# Reading a nanobody interface with an ArsR regulator

The starting design is a nanobody that lies against a largely greasy, helical surface of an ArsR family transcriptional regulator from Actinomycetes. Its residues are numbered sequentially, as are the target's.

Target: MGHRAEPEHTDPADVPIQTALAALADPVRLQLVRELASADDWERACGTFNVPVGKAGLSHHFAVLRTAGLLEQRDKGPKRVNRLRRPEFEARFPGLLSLVLRDA

Starting nanobody: QVQLQESGGGLVQAGGSLRLSCAASGSTSNIFLMDWDRQAPGKQRELVATIFFSGTTIYADSVKGRFTISRDNAKNTVYLQMNSLKPEDTAVYYCNALVIISADSISRYWGQGTQVTVSS

Computed backbone of the complex, before any changes:
């Protein structure tokens, strides 16, 4: 039984393309996505990212990424850990993430 | 289909300036972003600057403060203003566009490149 509410997530299958594009058109969010792409799922806690924003700004960017179907978060004790939803997102938008990240 | 044509390259002395242009033609209404890349002889191609459909811009650290990417939507043209040029900026500069028509029609298009040579 969880002791706090899980963060809200949008199923990638339900994400409008305009929402995905808006989420990817930002330098901070692209850096977050690149760092997640290079890590194992659930490896990175929210405070570990190398981005030039404060705690409130980071929380905003995470919410945008969750709504775009790019990010899954879960609570692991006192920490919130992160997963890039790359398989689901690429199934919804074939090739989009690879082309934006330029890692194909 | 989108076609991209670069222009504005040439020979310039260190400290000088050039403005590159990338004219887009064809089905240009679905361009999500346009990039400038460059490739020096024997080096890997590297991203120089990006402009998104929103007007948001990103720059490589090596060019911040010297280069400016901009767009003229009426002409479907993206520019790279290059100031304070250094010999290290010598490369072929390539324009490219990421075009998104739908969730399953996403493509990147490249121009042929334009040579920039900065002499010391």
């Amino acid at each position: 039984m969880g002791h706090r509410a899980e963060p809200e997530h949008t199923d990638p299958a339900d994400v409008p393309i305009q929402t995905a594009l808006a989420a990817l058109a930002d330098p901070v969010r692209l850096q977050l996505v690149r760092e997640l792409a290079s890590a194992d799922d659930w490896e990175r806690a929210c405070g570990t990212f190398n981005v030039p924003v404060g705690k409130a700004g980071l929380s905003h960017h995470f919410a945008v990424l969750r709504t775009a179907g790019l990010l899954e978060q879960r609570d692991k004790g006192p920490k919130r850990v992160n997963r890039l939803r790359r398989p689901e997102f690429e199934a919804r938008f074939p090739g989009l993430l690879s082309l934006v990240l330029r890692d194909a | 289909q989108v076609q991209l044509q670069e222009s504005g390259g040439g020979l310039v002395q260190a400290g000088g300036s050039l403005r590159l242009s990338c004219a887009a033609s064809g089905s240009t209404s679905n361009i999500f972003l346009m990039d400038w890349d460059r490739q020096a002889p024997g080096k890997q191609r590297e991203l120089v600057a990006t402009i998104f459909f929103s007007g948001t811009t990103i720059y490589a650290d090596s060019v911040k403060g010297r280069f400016t990417i901009s767009r003229d939507n009426a002409k479907n043209t993206v520019y790279l203003q290059m100031n304070s040029l250094k010999p290290e900026d010598t490369a072929v500069y390539y324009c490219n566009a990421l075009v998104i028509i739908s969730a399953d029609s996403i493509s990147r298009y490249w121009g042929q490149g334009t040579q920039v040579t900065v002499s010391s």

The binder's Phe32, in CDR1, rests on target Leu21, Leu24 and Ala25. In CDR2, Phe52 covers target Ala25 and Leu30, while Thr56 and Ile58 meet target Pro27. CDR3 lays Leu98, Ile100, Ala103 and Ile106 across the target's Ile17, Leu21, Phe93, Leu96, Leu99 and Val100, and its Arg108 hydrogen-bonds to the backbone of target Leu99. The target's Arg102 lies against binder Leu47 and forms salt bridges with binder Asp35 and Asp37.

Every structure and outcome here reflects a computer model's view of the interface, with nothing measured in a laboratory.

## 1. Binder positions 53 and 102

What happens with methionine in place of Phe53, in CDR2, and tyrosine in place of Ser102, in CDR3?

Prediction: The effect is negative. Phe53 grazes target Leu21 and Ala25, and Ser102 grazes target Ile17, but neither replacement keeps a steady contact. Binder Asp104 gains a salt bridge to target Arg92 and packs on Phe93, while binder Ile100 and Ala103 leave target Leu96 and Phe93, respectively. CDR3 seems to shift, though neither substitution can be singled out.

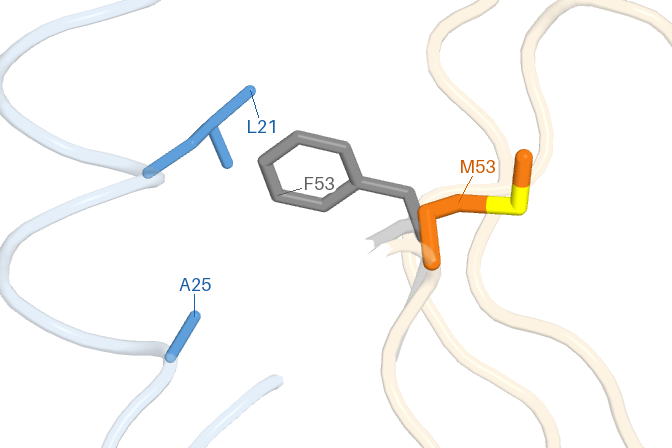
Methionine in place of Phe53 near target Leu21 and Ala25, with the old side chain gray, the new one orange and target residues blue. Here and below, any dashes link polar atoms that lie close in one sampled model; some don't hold up in repeat predictions, and the text doesn't count them.

## 2. Binder position 103

How does CDR3 take glutamate in place of Ala103?

Prediction: The effect is strongly negative, and the mutant finds no reliable pose. Alanine sits against target Phe93. A longer, charged side chain may be hard to settle there, especially with the binder's acidic Asp104 next door.

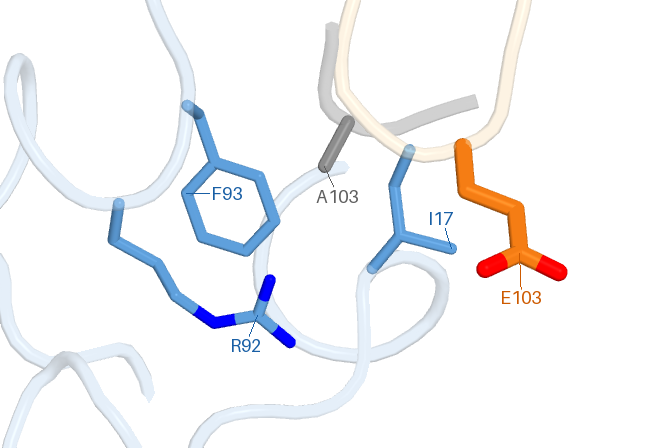
Glutamate in place of Ala103, overlaid on the earlier pose with target Ile17, Arg92 and Phe93.

## 3. Binder position 107

What comes of alanine in place of Ser107 in CDR3?

Prediction: The effect is essentially neutral. Both residues only brush target Leu99, so the hydroxyl probably contributes little. The starting sequence remains the best design so far.

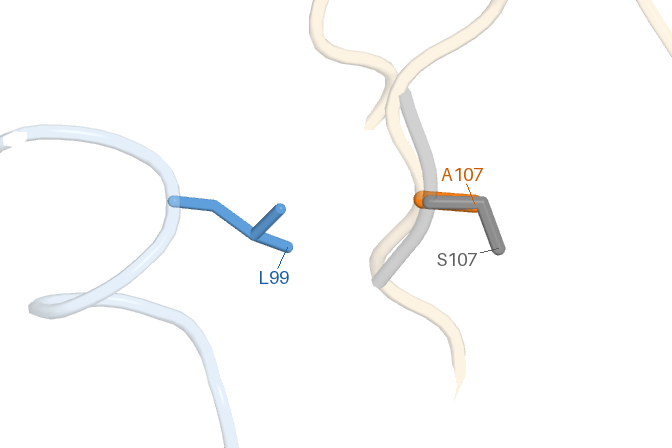
Alanine in place of Ser107, beside target Leu99.

## 4. Binder position 98

How does phenylalanine in place of Leu98 fare in CDR3?

Prediction: It has a large negative effect. Leucine nestles against target Leu99 and Val100, whereas the mutant cannot be placed with confidence. Both side chains are hydrophobic, so the rigid ring's size or shape is the likely trouble.

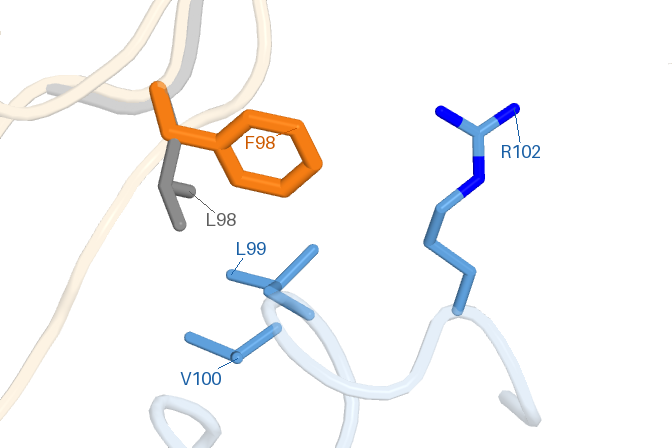
Phenylalanine in place of Leu98, overlaid on the earlier pose with target Leu99, Val100 and Arg102.

## 5. Binder positions 96 and 98

What if CDR3 carries glutamate in place of Asn96 and proline in place of Leu98?

Prediction: Together they are strongly negative, leaving no dependable pose. Asn96 just reaches target Arg102, which might seem to invite an acid. Proline, however, removes the leucine that covers target Leu99 and Val100 and may distort the backbone. Either change could be responsible.

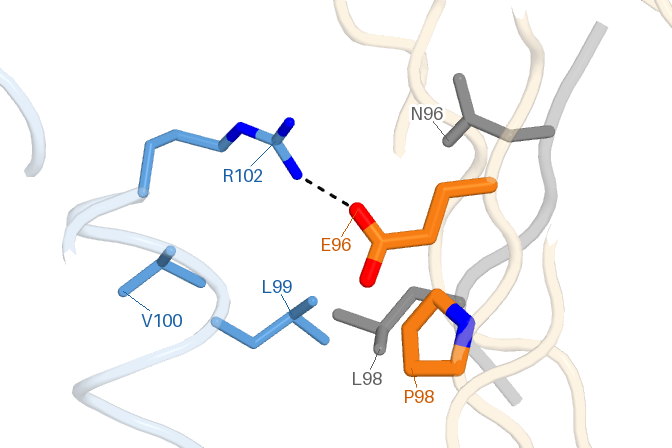
Proline in place of Leu98 and glutamate in place of Asn96, near target Leu99, Val100 and Arg102.

## 6. Binder position 32

What does serine in place of Phe32 do in CDR1?

Prediction: The result is sharply negative. The ring spans target Leu21, Leu24 and Ala25, and without it no convincing complex emerges. A small, polar serine probably leaves that greasy patch uncovered.

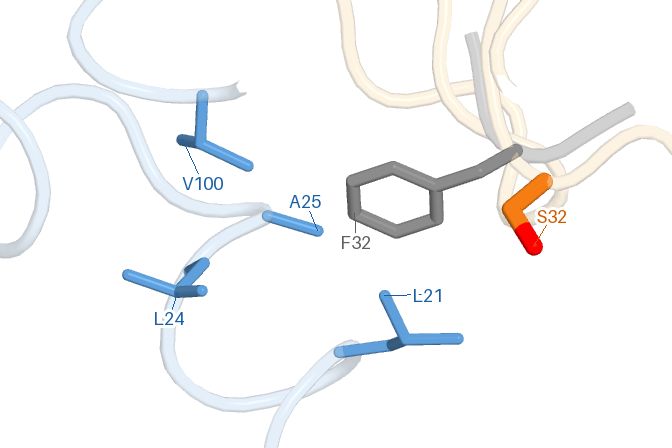
Serine in place of Phe32, with target Leu21, Leu24, Ala25 and Val100.

## 7. Binder position 108

How does the design respond to glutamine in place of Arg108 in CDR3?

Prediction: A large negative effect follows, and the pose becomes uncertain. Arginine bonds to the backbone of target Leu99 while sitting near the like-charged target Arg102. Glutamine removes that repulsion and can donate hydrogen bonds, but it may be too short to make this one.

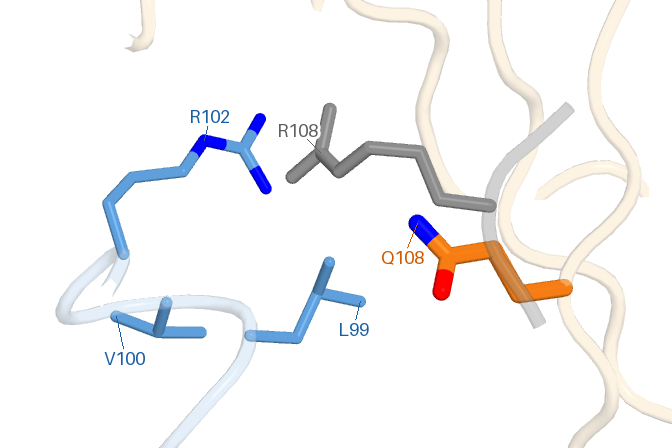
Glutamine in place of Arg108, near target Leu99, Val100 and Arg102.

## 8. Binder position 108

And what of leucine in place of Arg108?

Prediction: This too is strongly negative, with no trustworthy pose. Leucine might seem to suit target Leu99 and Val100, but its side chain offers no hydrogen bond to their backbone.

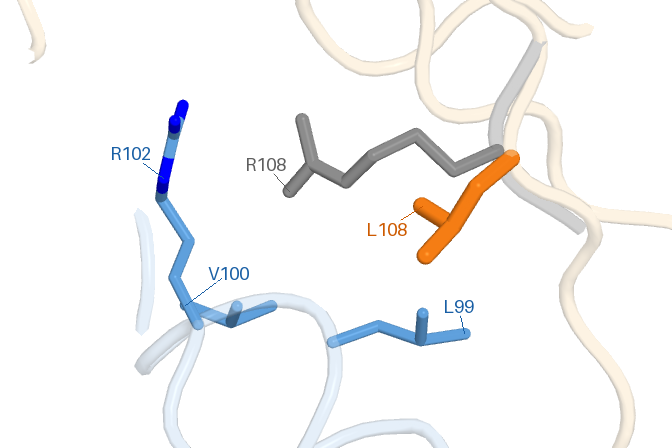
Leucine in place of Arg108, overlaid on the earlier pose with target Leu99, Val100 and Arg102.

## 9. Binder position 108

What happens with glycine in place of Arg108?

Prediction: The effect is heavily negative, and the mutant does not settle on the target. Glycine has no side chain to clash, which suggests that the problem at this position is losing arginine and its bond to target Leu99.

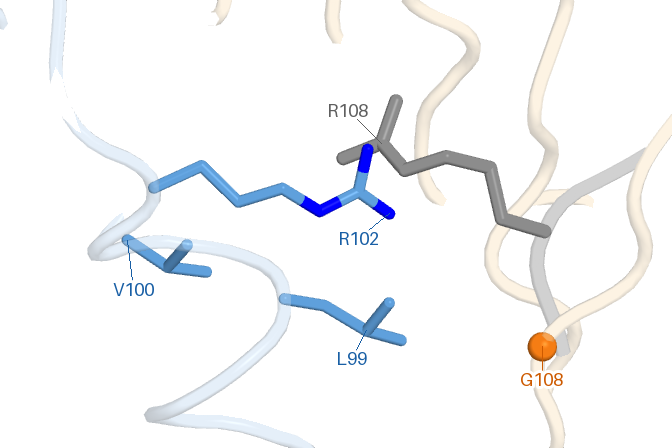
Glycine in place of Arg108, near target Leu99, Val100 and Arg102.

## 10. Binder position 58

How does proline in place of Ile58 play out in CDR2?

Prediction: It is negative. Proline still leans on target Pro27, but the binder's Arg45 now approaches target Arg102. That meeting of like charges may contribute, as may strain from putting proline in a nanobody strand.

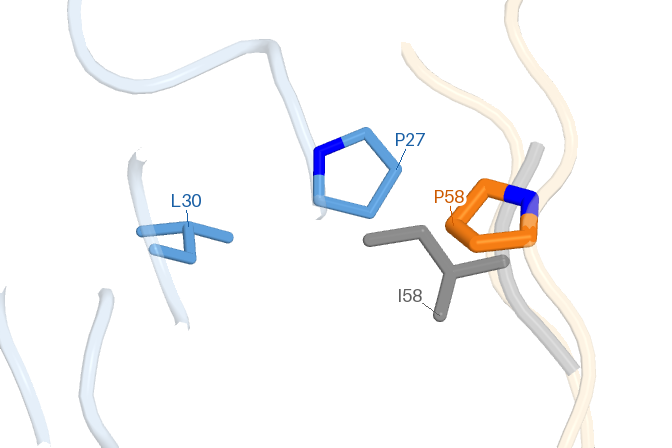
Proline in place of Ile58, beside target Pro27 and Leu30.

## 11. Binder position 52

What follows from tryptophan in place of Phe52 in CDR2?

Prediction: The effect is strongly negative. Tryptophan lies on target Ala25 and Leu30 just as phenylalanine does, so the contacts do not explain the drop. The larger ring may simply fit less well.

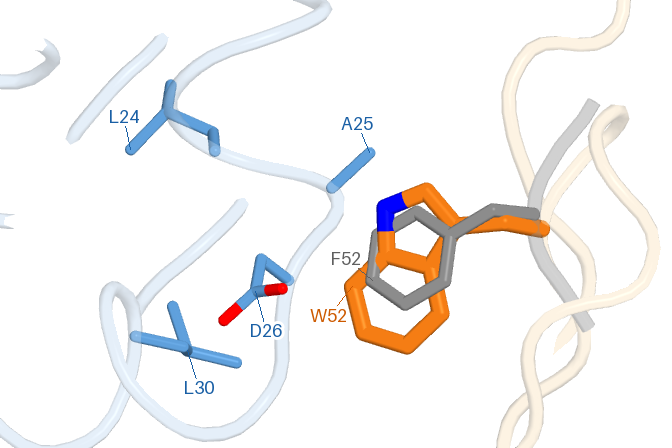
Tryptophan in place of Phe52, with target Leu24, Ala25, Asp26 and Leu30.

## 12. Binder positions 98 and 108

How does CDR3 fare with glycine in place of Leu98 and proline in place of Arg108?

Prediction: The pair has a large negative effect and yields no credible pose. It removes both the leucine that packs on target Leu99 and Val100 and the arginine that bonds to the backbone there. Their shares of the loss cannot be separated.

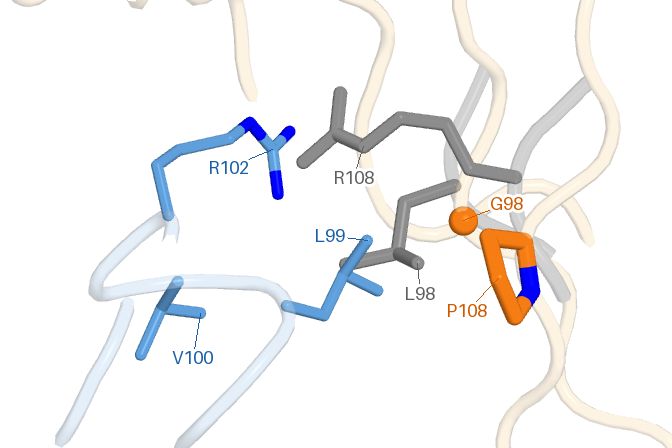
Glycine in place of Leu98 and proline in place of Arg108, near target Leu99, Val100 and Arg102.

## 13. Binder positions 104 and 107

What do threonine in place of Asp104 and alanine in place of Ser107 do in CDR3?

Prediction: Their effect is positive, and this mutant becomes the best design so far. Aspartate only skims target Pro94, whereas threonine packs against it, plausibly because an uncharged side chain with a methyl group suits the proline ring. Ala107 still brushes target Leu99, and binder Ile100 loses contact with target Leu96. Alanine alone was neutral, which hints at threonine, but the gain is shown only for the pair. Both are carried forward.

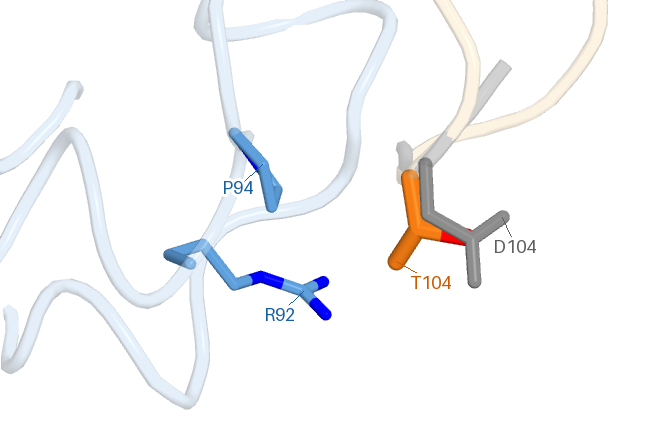
Threonine in place of Asp104, beside target Arg92 and Pro94.

## 14. Binder position 52

How does CDR2 handle methionine in place of Phe52?

Prediction: The effect is severely negative, with no well-defined pose. Methionine is hydrophobic but flexible, and it probably cannot reproduce the flat face that phenylalanine presents to target Ala25 and Leu30.

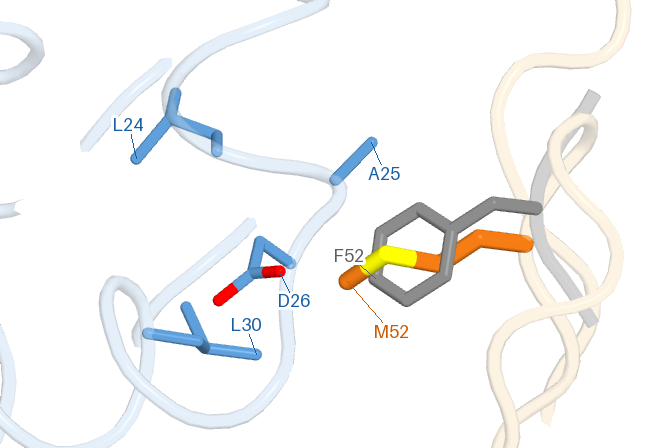
Methionine in place of Phe52, with target Leu24, Ala25, Asp26 and Leu30.

## 15. Binder position 58

What about arginine in place of Ile58?

Prediction: The outcome is negative. Arginine keeps the contact with target Pro27 but brings its charge near target Arg34, so repulsion is a likely cost. As with proline, touching Pro27 is not enough to match isoleucine.

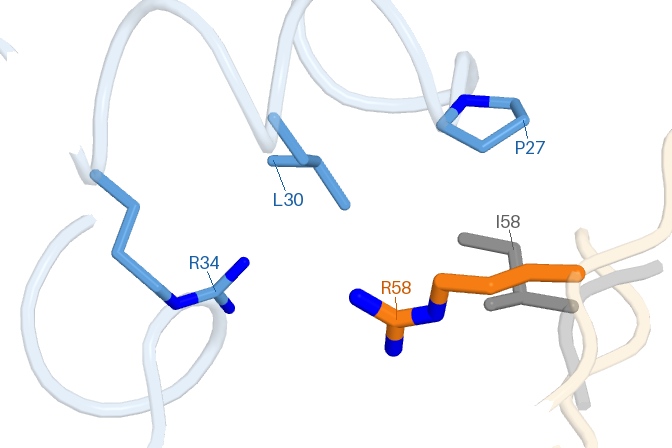
Arginine in place of Ile58, with target Pro27, Leu30 and Arg34.

## 16. Binder positions 104 and 108

What happens with isoleucine in place of Thr104 and aspartate in place of Arg108?

Prediction: The combined effect is strongly negative, and no reliable pose remains. Aspartate could in principle attract target Arg102, but it cannot donate arginine's bond to target Leu99. Earlier mutants make that loss a suspect, so little can be concluded about swapping the threonine on target Pro94.

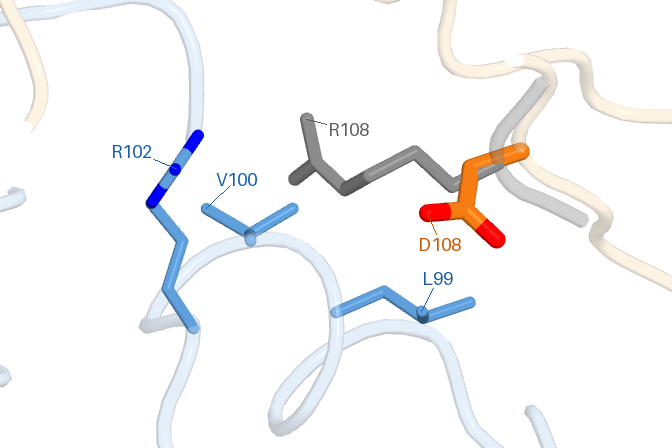
Aspartate in place of Arg108, overlaid on the earlier pose with target Leu99, Val100 and Arg102.

## 17. Binder position 108

How does isoleucine in place of Arg108 turn out?

Prediction: Again the effect is large and negative, and the binder's placement is uncertain. Like leucine, isoleucine offers greasy bulk where the backbone of target Leu99 appears to need a long hydrogen-bond donor.

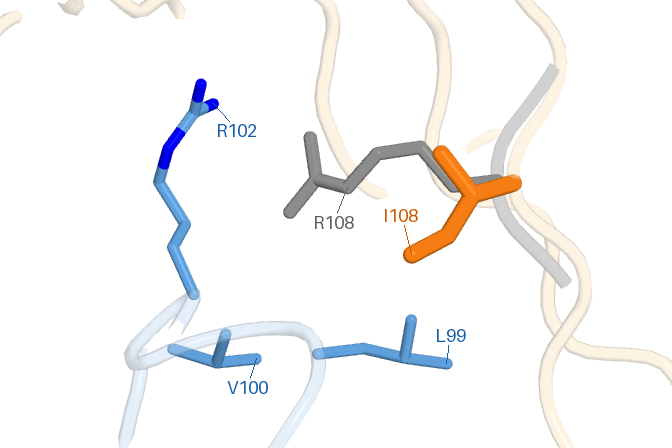
Isoleucine in place of Arg108, overlaid on the earlier pose with target Leu99, Val100 and Arg102.

## 18. Binder position 103

What does glutamate in place of Ala103 do now that the binder has Thr104 and Ala107?

Prediction: This time the effect is positive, and the mutant becomes the best design so far. Alanine packs on target Phe93, while glutamate only lightly touches target Ile17, Arg92 and Phe93. The interface readjusts: binder Ile100 gains packing on target Ile17, and binder Ile106 on target Leu21. Meanwhile binder Phe32, Phe52 and Thr104 give up packing on target Leu24, Leu30 and Pro94, respectively.

These trades do not clearly explain the gain. The same substitution was strongly negative beside Asp104, so perhaps the loop accommodates an acid here only once its neighbor is uncharged.

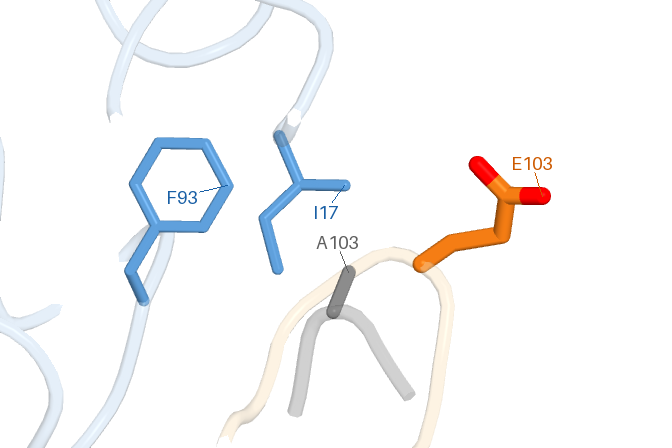
Glutamate in place of Ala103, with target Ile17 and Phe93.

## 19. Binder position 52

What comes of tyrosine in place of Phe52?

Prediction: The effect is strongly negative. Tyrosine still rests on target Ala25, and binder Glu103 now packs on target Ile17, but binder Ile100 and Ile106 lose their hold on target Ile17 and Leu21. The added hydroxyl may nudge the whole binder out of position.

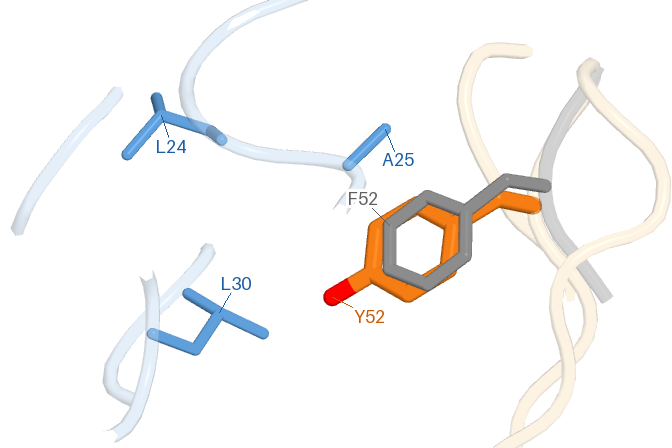
Tyrosine in place of Phe52, with target Leu24, Ala25 and Leu30.

## The final design

The best design overall is mutant 18, which carries glutamate in place of Ala103, threonine in place of Asp104 and alanine in place of Ser107. Its predicted interface is confident and far better than that of the starting design.

Final nanobody: QVQLQESGGGLVQAGGSLRLSCAASGSTSNIFLMDWDRQAPGKQRELVATIFFSGTTIYADSVKGRFTISRDNAKNTVYLQMNSLKPEDTAVYYCNALVIISETSIARYWGQGTQVTVSS

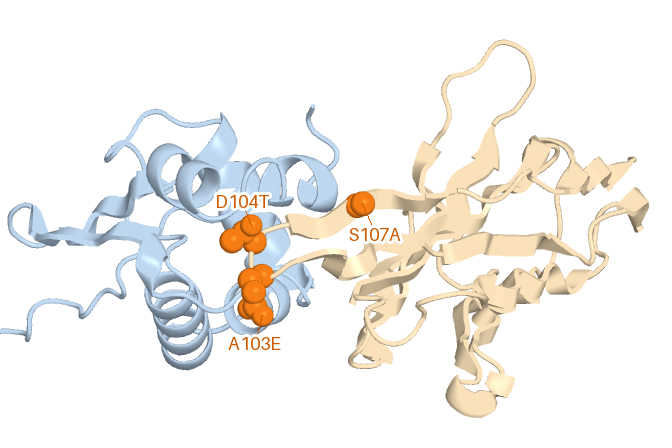
The whole final complex, with the target pale blue, the binder pale orange and the side chains that differ from the start as orange spheres.

## What this target wants

The predictions favor closely fitted hydrophobic side chains on the target's helical surface. That means binder Phe32 over target Leu21 and Ala25, Phe52 on target Ala25, and Ile58 on target Pro27. From CDR3, it means Leu98 on target Leu99 and Val100, with Ile100 and Ile106 covering target Ile17, Leu21, Leu96 and Leu99.

They also favor binder Arg108 bonding to the backbone of target Leu99, despite the nearby target Arg102. Binder Asp35, Asp37 and Leu47 engage that target arginine in both the starting and final designs, though none is tested by substitution.

The modelled gains come from the edge of the interface in CDR3, where Glu103 is favored once Thr104 and Ala107 are present. The predictions argue against replacing Arg108, shrinking Phe32, changing the shape of Phe52 or Leu98, putting proline or arginine at binder position 58, and pairing acids at binder positions 103 and 104.